# Substitutions in a minibinder against a bacterial RNA-binding protein

The target is an RNA-binding protein from the Terrabacteria group, possibly a single domain of it. The site spans a helix, neighbouring strands and loops, and the C-terminal tail.

Target sequence: MRLDKYLKNVGIVKRRTLAKRLSDEGNVRVNGSIAKPSSDVKPGDRIRLQIGMQTAEYEVLELSERAVPKSEREGYARMVHSERARPLNDL

Starting minibinder, 92 residues: GPLKPAKLIKIIKKAAKKGKKGYGSIEDVILEYKDGKIKPFELLQYSVQIFLKKYSLKLFIEVLKMLIDALADSPEAKEYLKKMLKKAKEQQ

The predicted pose of the binder on its target:
Amino acid sequence: MRLDKYLKNVGIVKRRTLAKRLSDEGNVRVNGSIAKPSSDVKPGDRIRLQIGMQTAEYEVLELSERAVPKSEREGYARMVHSERARPLNDL
Amino acid sequence: GPLKPAKLIKIIKKAAKKGKKGYGSIEDVILEYKDGKIKPFELLQYSVQIFLKKYSLKLFIEVLKMLIDALADSPEAKEYLKKMLKKAKEQQ
């Protein structure tokens, strides 16, 4: 399944256009490699995202061809890591 | 005076256009500020961090000078930016 469709359908991003921008800017990795919006994702894959100063990592559990209701999203993606970058105080 | 958010947002957007890199990341941190997730000084600090990561050292120094000039009315921002500028020049 396309990365951008997966991210939108499971509610990690609100819009496919955001997923595309993040990927194009090198802010999305699949299994450690910078990914394209069209990159194929499958169950067991690890997806790392950066939005603003937040970085999150997800395991792909299940694919969905349709938007997943918020109450069911934990069955499709599992957050395995999340952190906020510290503000820069010095070089 | 205090760091003015509207002026800060205007100048960091201008700085992002100068390098043509990291504009999306700058917009993301501006949204975090508008959502109340970070304070105005943190918006400045994160913006400087983005410019450091995305720009050459020469361009980063130019951007720091531009920010100092634009934010001169904020002693806290000016002091921070001058410290960053001094450190960046030491790396040339």

Initially, binder helix 2 lies against the target's R21, I51–M53 and R84, while helices 3 and 5 follow the target's tail, A85–L91. All structures and changes in binding are computed, not measured. Each mutant is compared with its parent, the best design so far, and substitutions always refer to the binder.

## 1. S25→N and Y46→F

With S25→N and Y46→F, affinity for the target will probably fall sharply. In the parent, S25 only grazes the target, whereas Y46 in helix 3 rests on target M53 and A85–P87 and hydrogen-bonds to the A85 backbone. The mutant cannot be placed reliably. Losing the tyrosine hydroxyl is a plausible cause, though the substitutions are not tested separately.

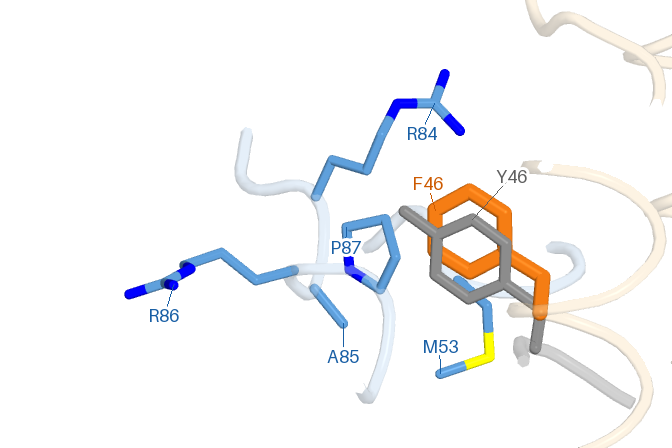
Y46→F beside target M53 and R84–P87, with the old side chain gray, the new one orange and target residues blue. The close-ups each come from a single predicted structure, whose polar contacts are dashed; the text goes by what most predictions agree on, which may be fewer bonds.

## 2. G24→V and S25→L

G24→V and S25→L are predicted to make the binder bind better. Both helix 2 positions previously made little contact. V24 now packs against target R21, L22 and E25, with a backbone hydrogen bond to E25, and L25 meets target N27, Q50 and G52. The larger nonpolar side chains probably fill vacant space together. The salt bridge to target R21 passes from binder D28 to E27. This mutant becomes the parent.

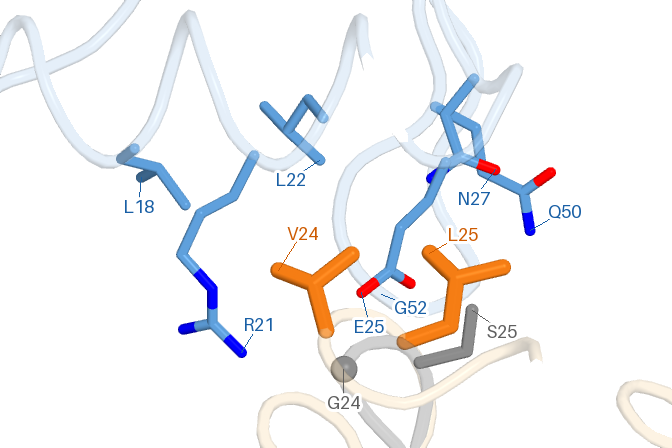
G24→V and S25→L among target R21, L22, E25, N27, Q50 and G52.

## 3. I50→V and F60→H

For the binder carrying I50→V and F60→H, modelled association is strongly disfavored relative to the parent. I50 in helix 3 had packed against target M53, and F60 in helix 4 had brushed target L91. No dependable pose emerges. Both changes reduce hydrophobic bulk, which could weaken the interface or the binder's own core.

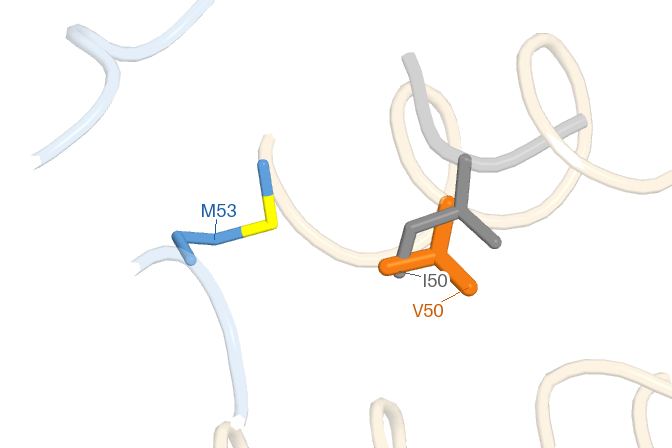
I50→V next to target M53.

## 4. E32→Y

Predicted affinity after E32→Y is greatly reduced. E32 in helix 2 forms a salt bridge with target R84, which neutral, bulky tyrosine cannot reproduce. The mutant's position on the target is uncertain, but the result suggests that this charge pair matters.

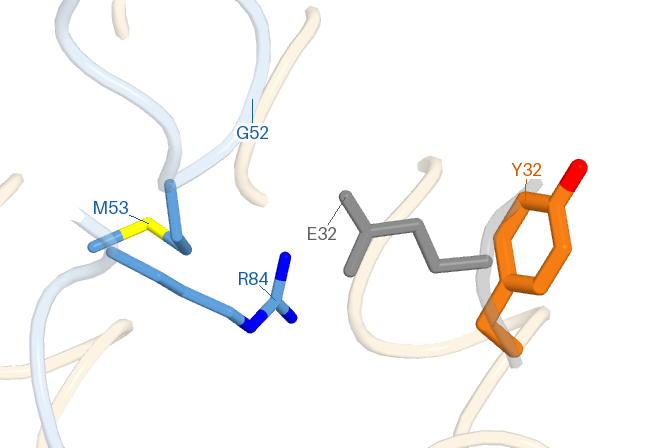
E32→Y laid onto the parent's pose, near target G52, M53 and R84.

## 5. Y80→W

With Y80→W, affinity is expected to drop steeply. Y80 in helix 5 hydrogen-bonds to the backbone of target L88 and packs against N89. Tryptophan instead packs against L88 and bonds to the N89 backbone, while binder K83 loses its own bond there. Tyrosine's shape and hydroxyl apparently suit the tail better.

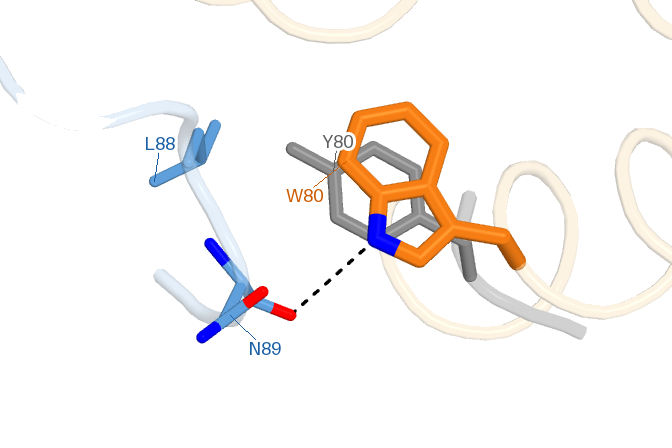
Y80→W beside target L88 and N89.

## 6. K54→R

K54→R leaves predicted binding about the same. K54 in helix 3 hydrogen-bonds to target N27 and the E25 backbone. Arginine keeps N27 but exchanges E25 for target Q50, to which binder K53 loses its bond. The trade appears even, and the parent is retained.

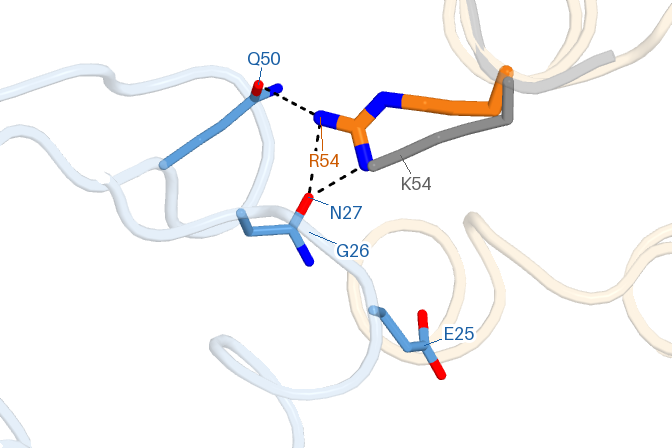
K54→R near target E25, G26, N27 and Q50.

## 7. E42→Y and Y80→M

With E42→Y and Y80→M, computed association is far less favorable than the parent's. E42 in helix 3 had only skimmed target P87, while Y80 had bonded to the target L88 backbone. No convincing complex is obtained. Methionine cannot donate that hydrogen bond, although the new tyrosine may also contribute.

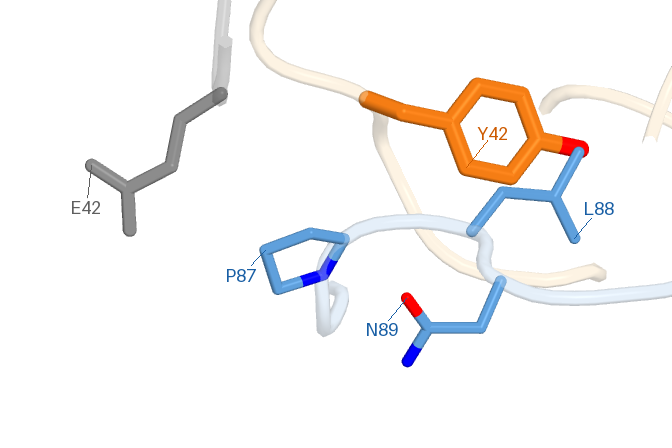
E42→Y laid onto the parent's pose, near target P87, L88 and N89.

## 8. K53→Q and E90→A

Predicted affinity after K53→Q and E90→A is improved. Glutamine in helix 3 keeps lysine's hydrogen bond to target Q50, and position 90 in helix 5 has no stable target contact before or after. Binder K21 and D28 gain packing against target E25 and I51, respectively, but the contacts do not clearly explain the improvement. Both substitutions are carried forward.

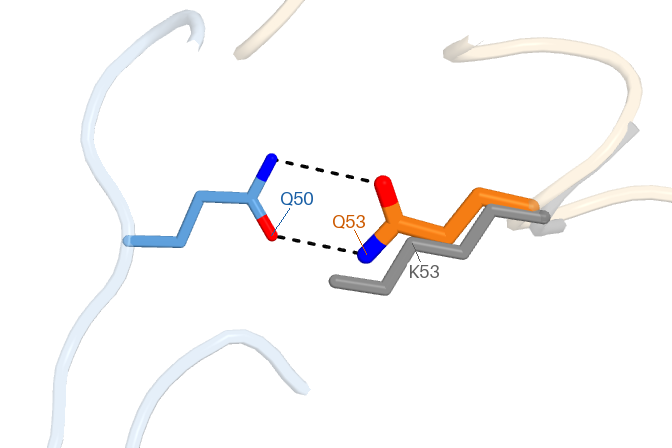
K53→Q next to target Q50.

## 9. D28→I

With D28→I, affinity will probably increase. Both residues pack against target I51 and G52 from helix 2. Aspartate no longer pairs with target R21 in this parent, so isoleucine likely replaces an unpartnered charge with a better match for a nonpolar patch. This mutant becomes the parent.

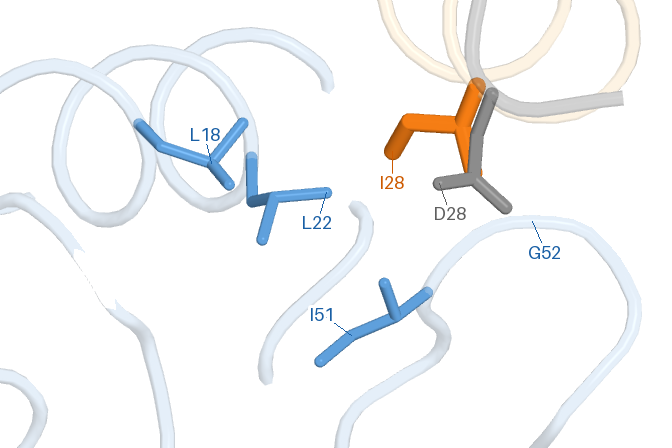
D28→I facing target L18, L22, I51 and G52.

## 10. G22→R and V29→K

G22→R and V29→K are predicted to make binding much worse. G22, in a loop, had scarcely reached target E25, while V29 in helix 2 had rested on target G52 and M53. The model finds no trustworthy arrangement. Lysine may put charge against a nonpolar surface, or the loop may need glycine's flexibility.

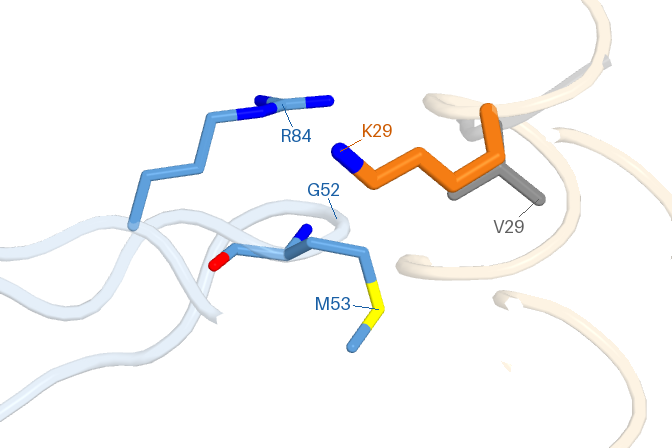
V29→K laid onto the parent's pose, near target G52, M53 and R84.

## 11. V24→S and M84→I

For the binder carrying V24→S and M84→I, predicted association is heavily disfavored. Serine adds a hydrogen bond to target E25 but gives up valine's packing on R21, L22 and E25, and binder K54 loses its bond to the E25 backbone. In helix 5, isoleucine preserves methionine's contacts with target D90 and L91. The lost packing at position 24 is thus the likelier cause.

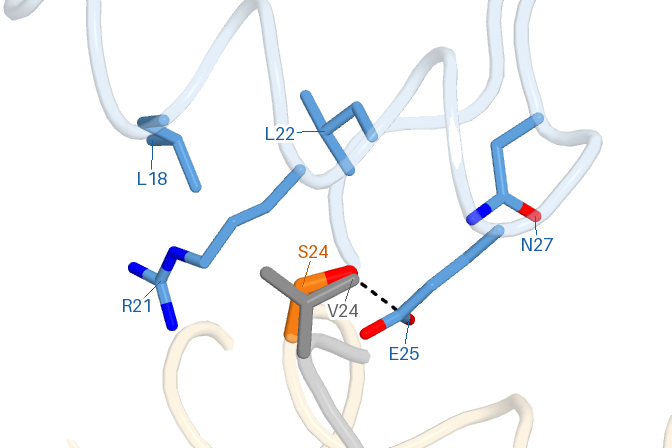
V24→S among target L18, R21, L22, E25 and N27.

## 12. Y23→F and E42→A

Modelled affinity after Y23→F and E42→A is much lower, and the binding mode is unresolved. Y23 in helix 2 had bonded to target E25 through its backbone, which phenylalanine shares, and E42 had been marginal to target P87. These contacts do not account for the loss.

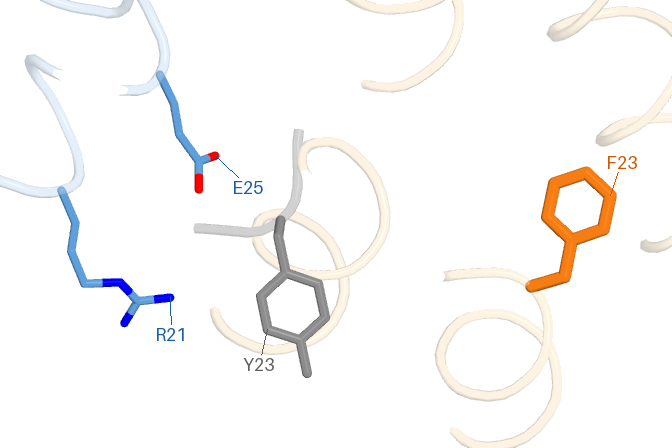
Y23→F laid onto the parent's pose, near target R21 and E25.

## 13. I28→L and M84→Y

With I28→L and M84→Y, affinity will probably decrease. Both keep their earlier contacts, with leucine also reaching target L18 and tyrosine bonding to the target D90 backbone. However, binder Q49 shifts its packing from target M53 to P87, Y80 loses packing on target L88, and K83 loses its bond to target N89. These disturbances may outweigh the additions.

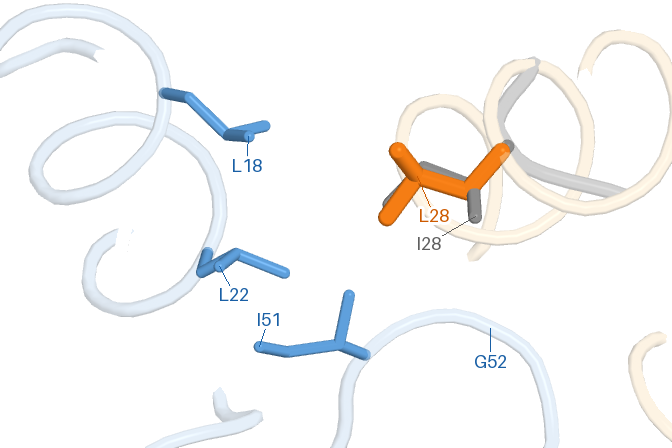
I28→L facing target L18, L22, I51 and G52.

## 14. K20→L and I50→V

K20→L and I50→V are expected to weaken binding severely. K20, in a loop, had lightly touched target E25, and I50 had packed against target M53. No reliable pose remains. Both mutants containing I50→V fare badly, hinting that M53 needs isoleucine's extra carbon, though neither isolates it.

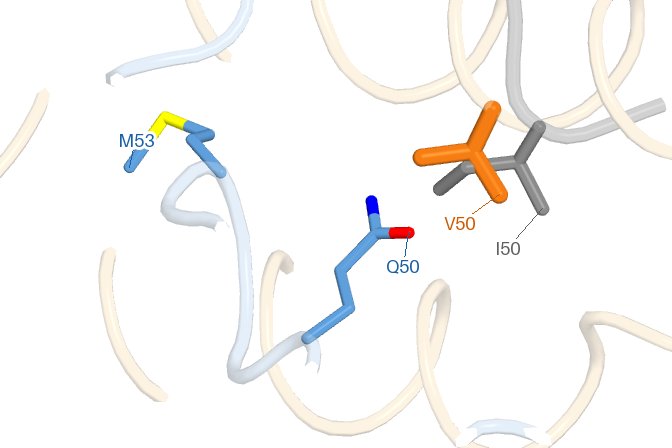
I50→V near target Q50 and M53.

## 15. Q45→V

For the binder carrying Q45→V, computed association is strongly disfavored. Q45 in helix 3 packs against target P87 and hydrogen-bonds to N89 and the L88 backbone. Valine keeps only the packing, and binder Q49 also loses its bond to target L88. Despite new contacts elsewhere, the tail appears to need glutamine's polar amide.

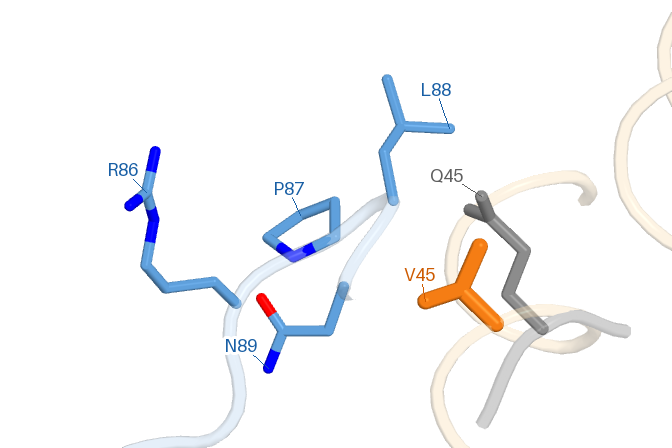
Q45→V beside target R86, P87, L88 and N89.

## 16. E32→D

Predicted affinity after E32→D is reduced. Aspartate keeps the charge but loses the salt bridge to target R84 and makes no lasting target contact. Being one methylene shorter, it probably cannot reach. Together with E32→Y, this suggests that both charge and length matter.

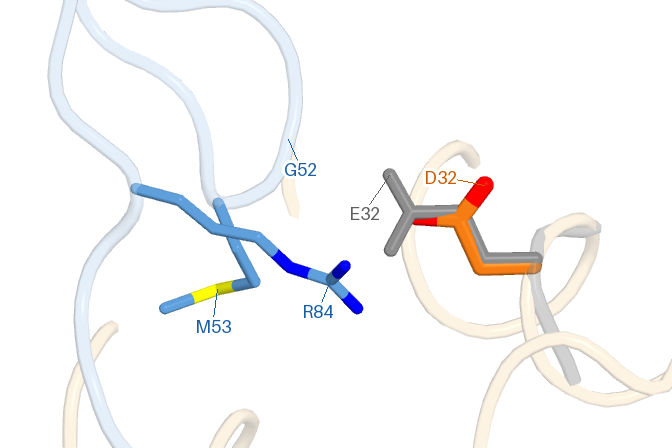
E32→D near target G52, M53 and R84.

## 17. V29→L and K87→P

With V29→L and K87→P, affinity is likely to decline. Leucine keeps valine's contact with target M53 but not G52. Proline still touches target L91 but loses lysine's packing and salt bridge with D90, and may distort helix 5. Either substitution could be responsible.

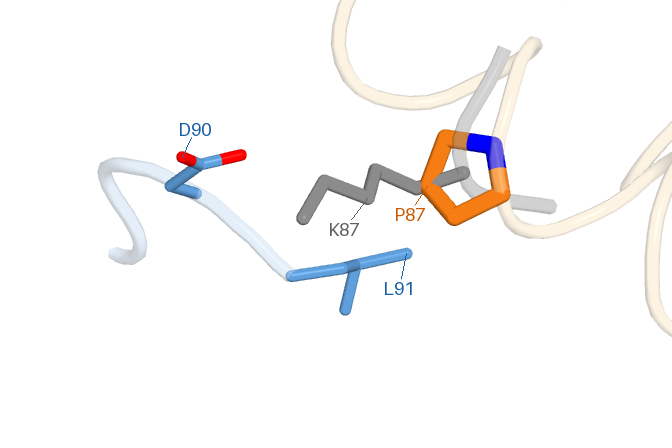
K87→P beside target D90 and L91.

## 18. V24→A and E42→K

V24→A and E42→K are predicted to make the binder bind far worse, with no credible placement on the target. Alanine offers less surface than valine to target R21, L22 and E25, echoing V24→S. However, all three mutants that replace E42 also fare badly, so its faint contact with target P87 may understate its role.

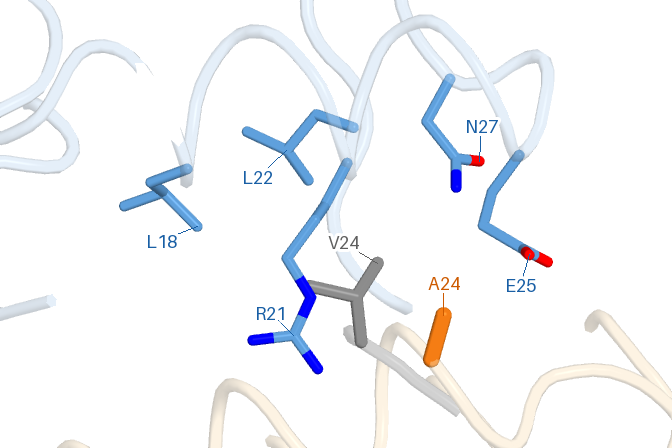
V24→A among target L18, R21, L22, E25 and N27.

## The best design and what the target favors

The best design, from mutant 9, carries G24→V, S25→L, D28→I, K53→Q and E90→A. Its predicted binding is far better than the starting design's, and its interface is modelled with confidence.

Final sequence: GPLKPAKLIKIIKKAAKKGKKGYVLIEIVILEYKDGKIKPFELLQYSVQIFLQKYSLKLFIEVLKMLIDALADSPEAKEYLKKMLKKAKAQQ

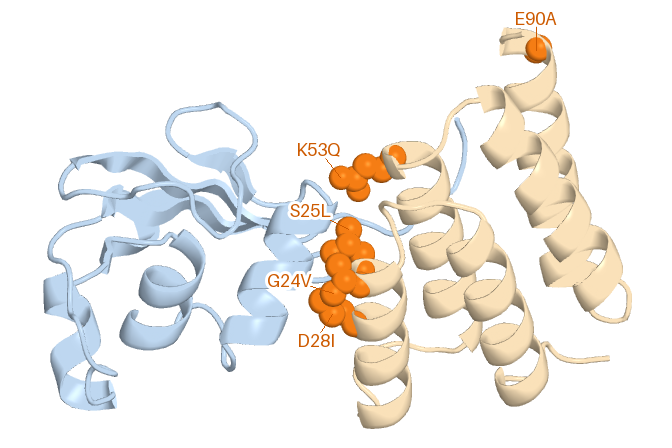
The final complex, with the target pale blue, the binder pale orange and side chains that differ from the start as orange spheres.

The predictions favor nonpolar side chains on binder helix 2: V24 against target R21, L22 and E25, L25 against N27, Q50 and I51, and I28 and V29 along I51–M53. Binder I50 also covers target M53. Salt bridges flank this patch, from binder E27 to target R21 and from binder E32, with glutamate's full reach, to target R84.

Along the target's tail, the predictions favor hydrogen bonds to the backbone from binder Q45, Y46, Q49, Y80 and K83. Binder L52 and M84 cover target L91, and binder K87 pairs with target D90. Binder position 54 tolerates lysine or arginine.

The clearest changes to avoid are shortening or neutralizing binder E32, removing the amide of Q45 and replacing Y80 with tryptophan. Paired substitutions argue, less certainly, against shrinking binder V24 or I50 and against replacing V29 or E42.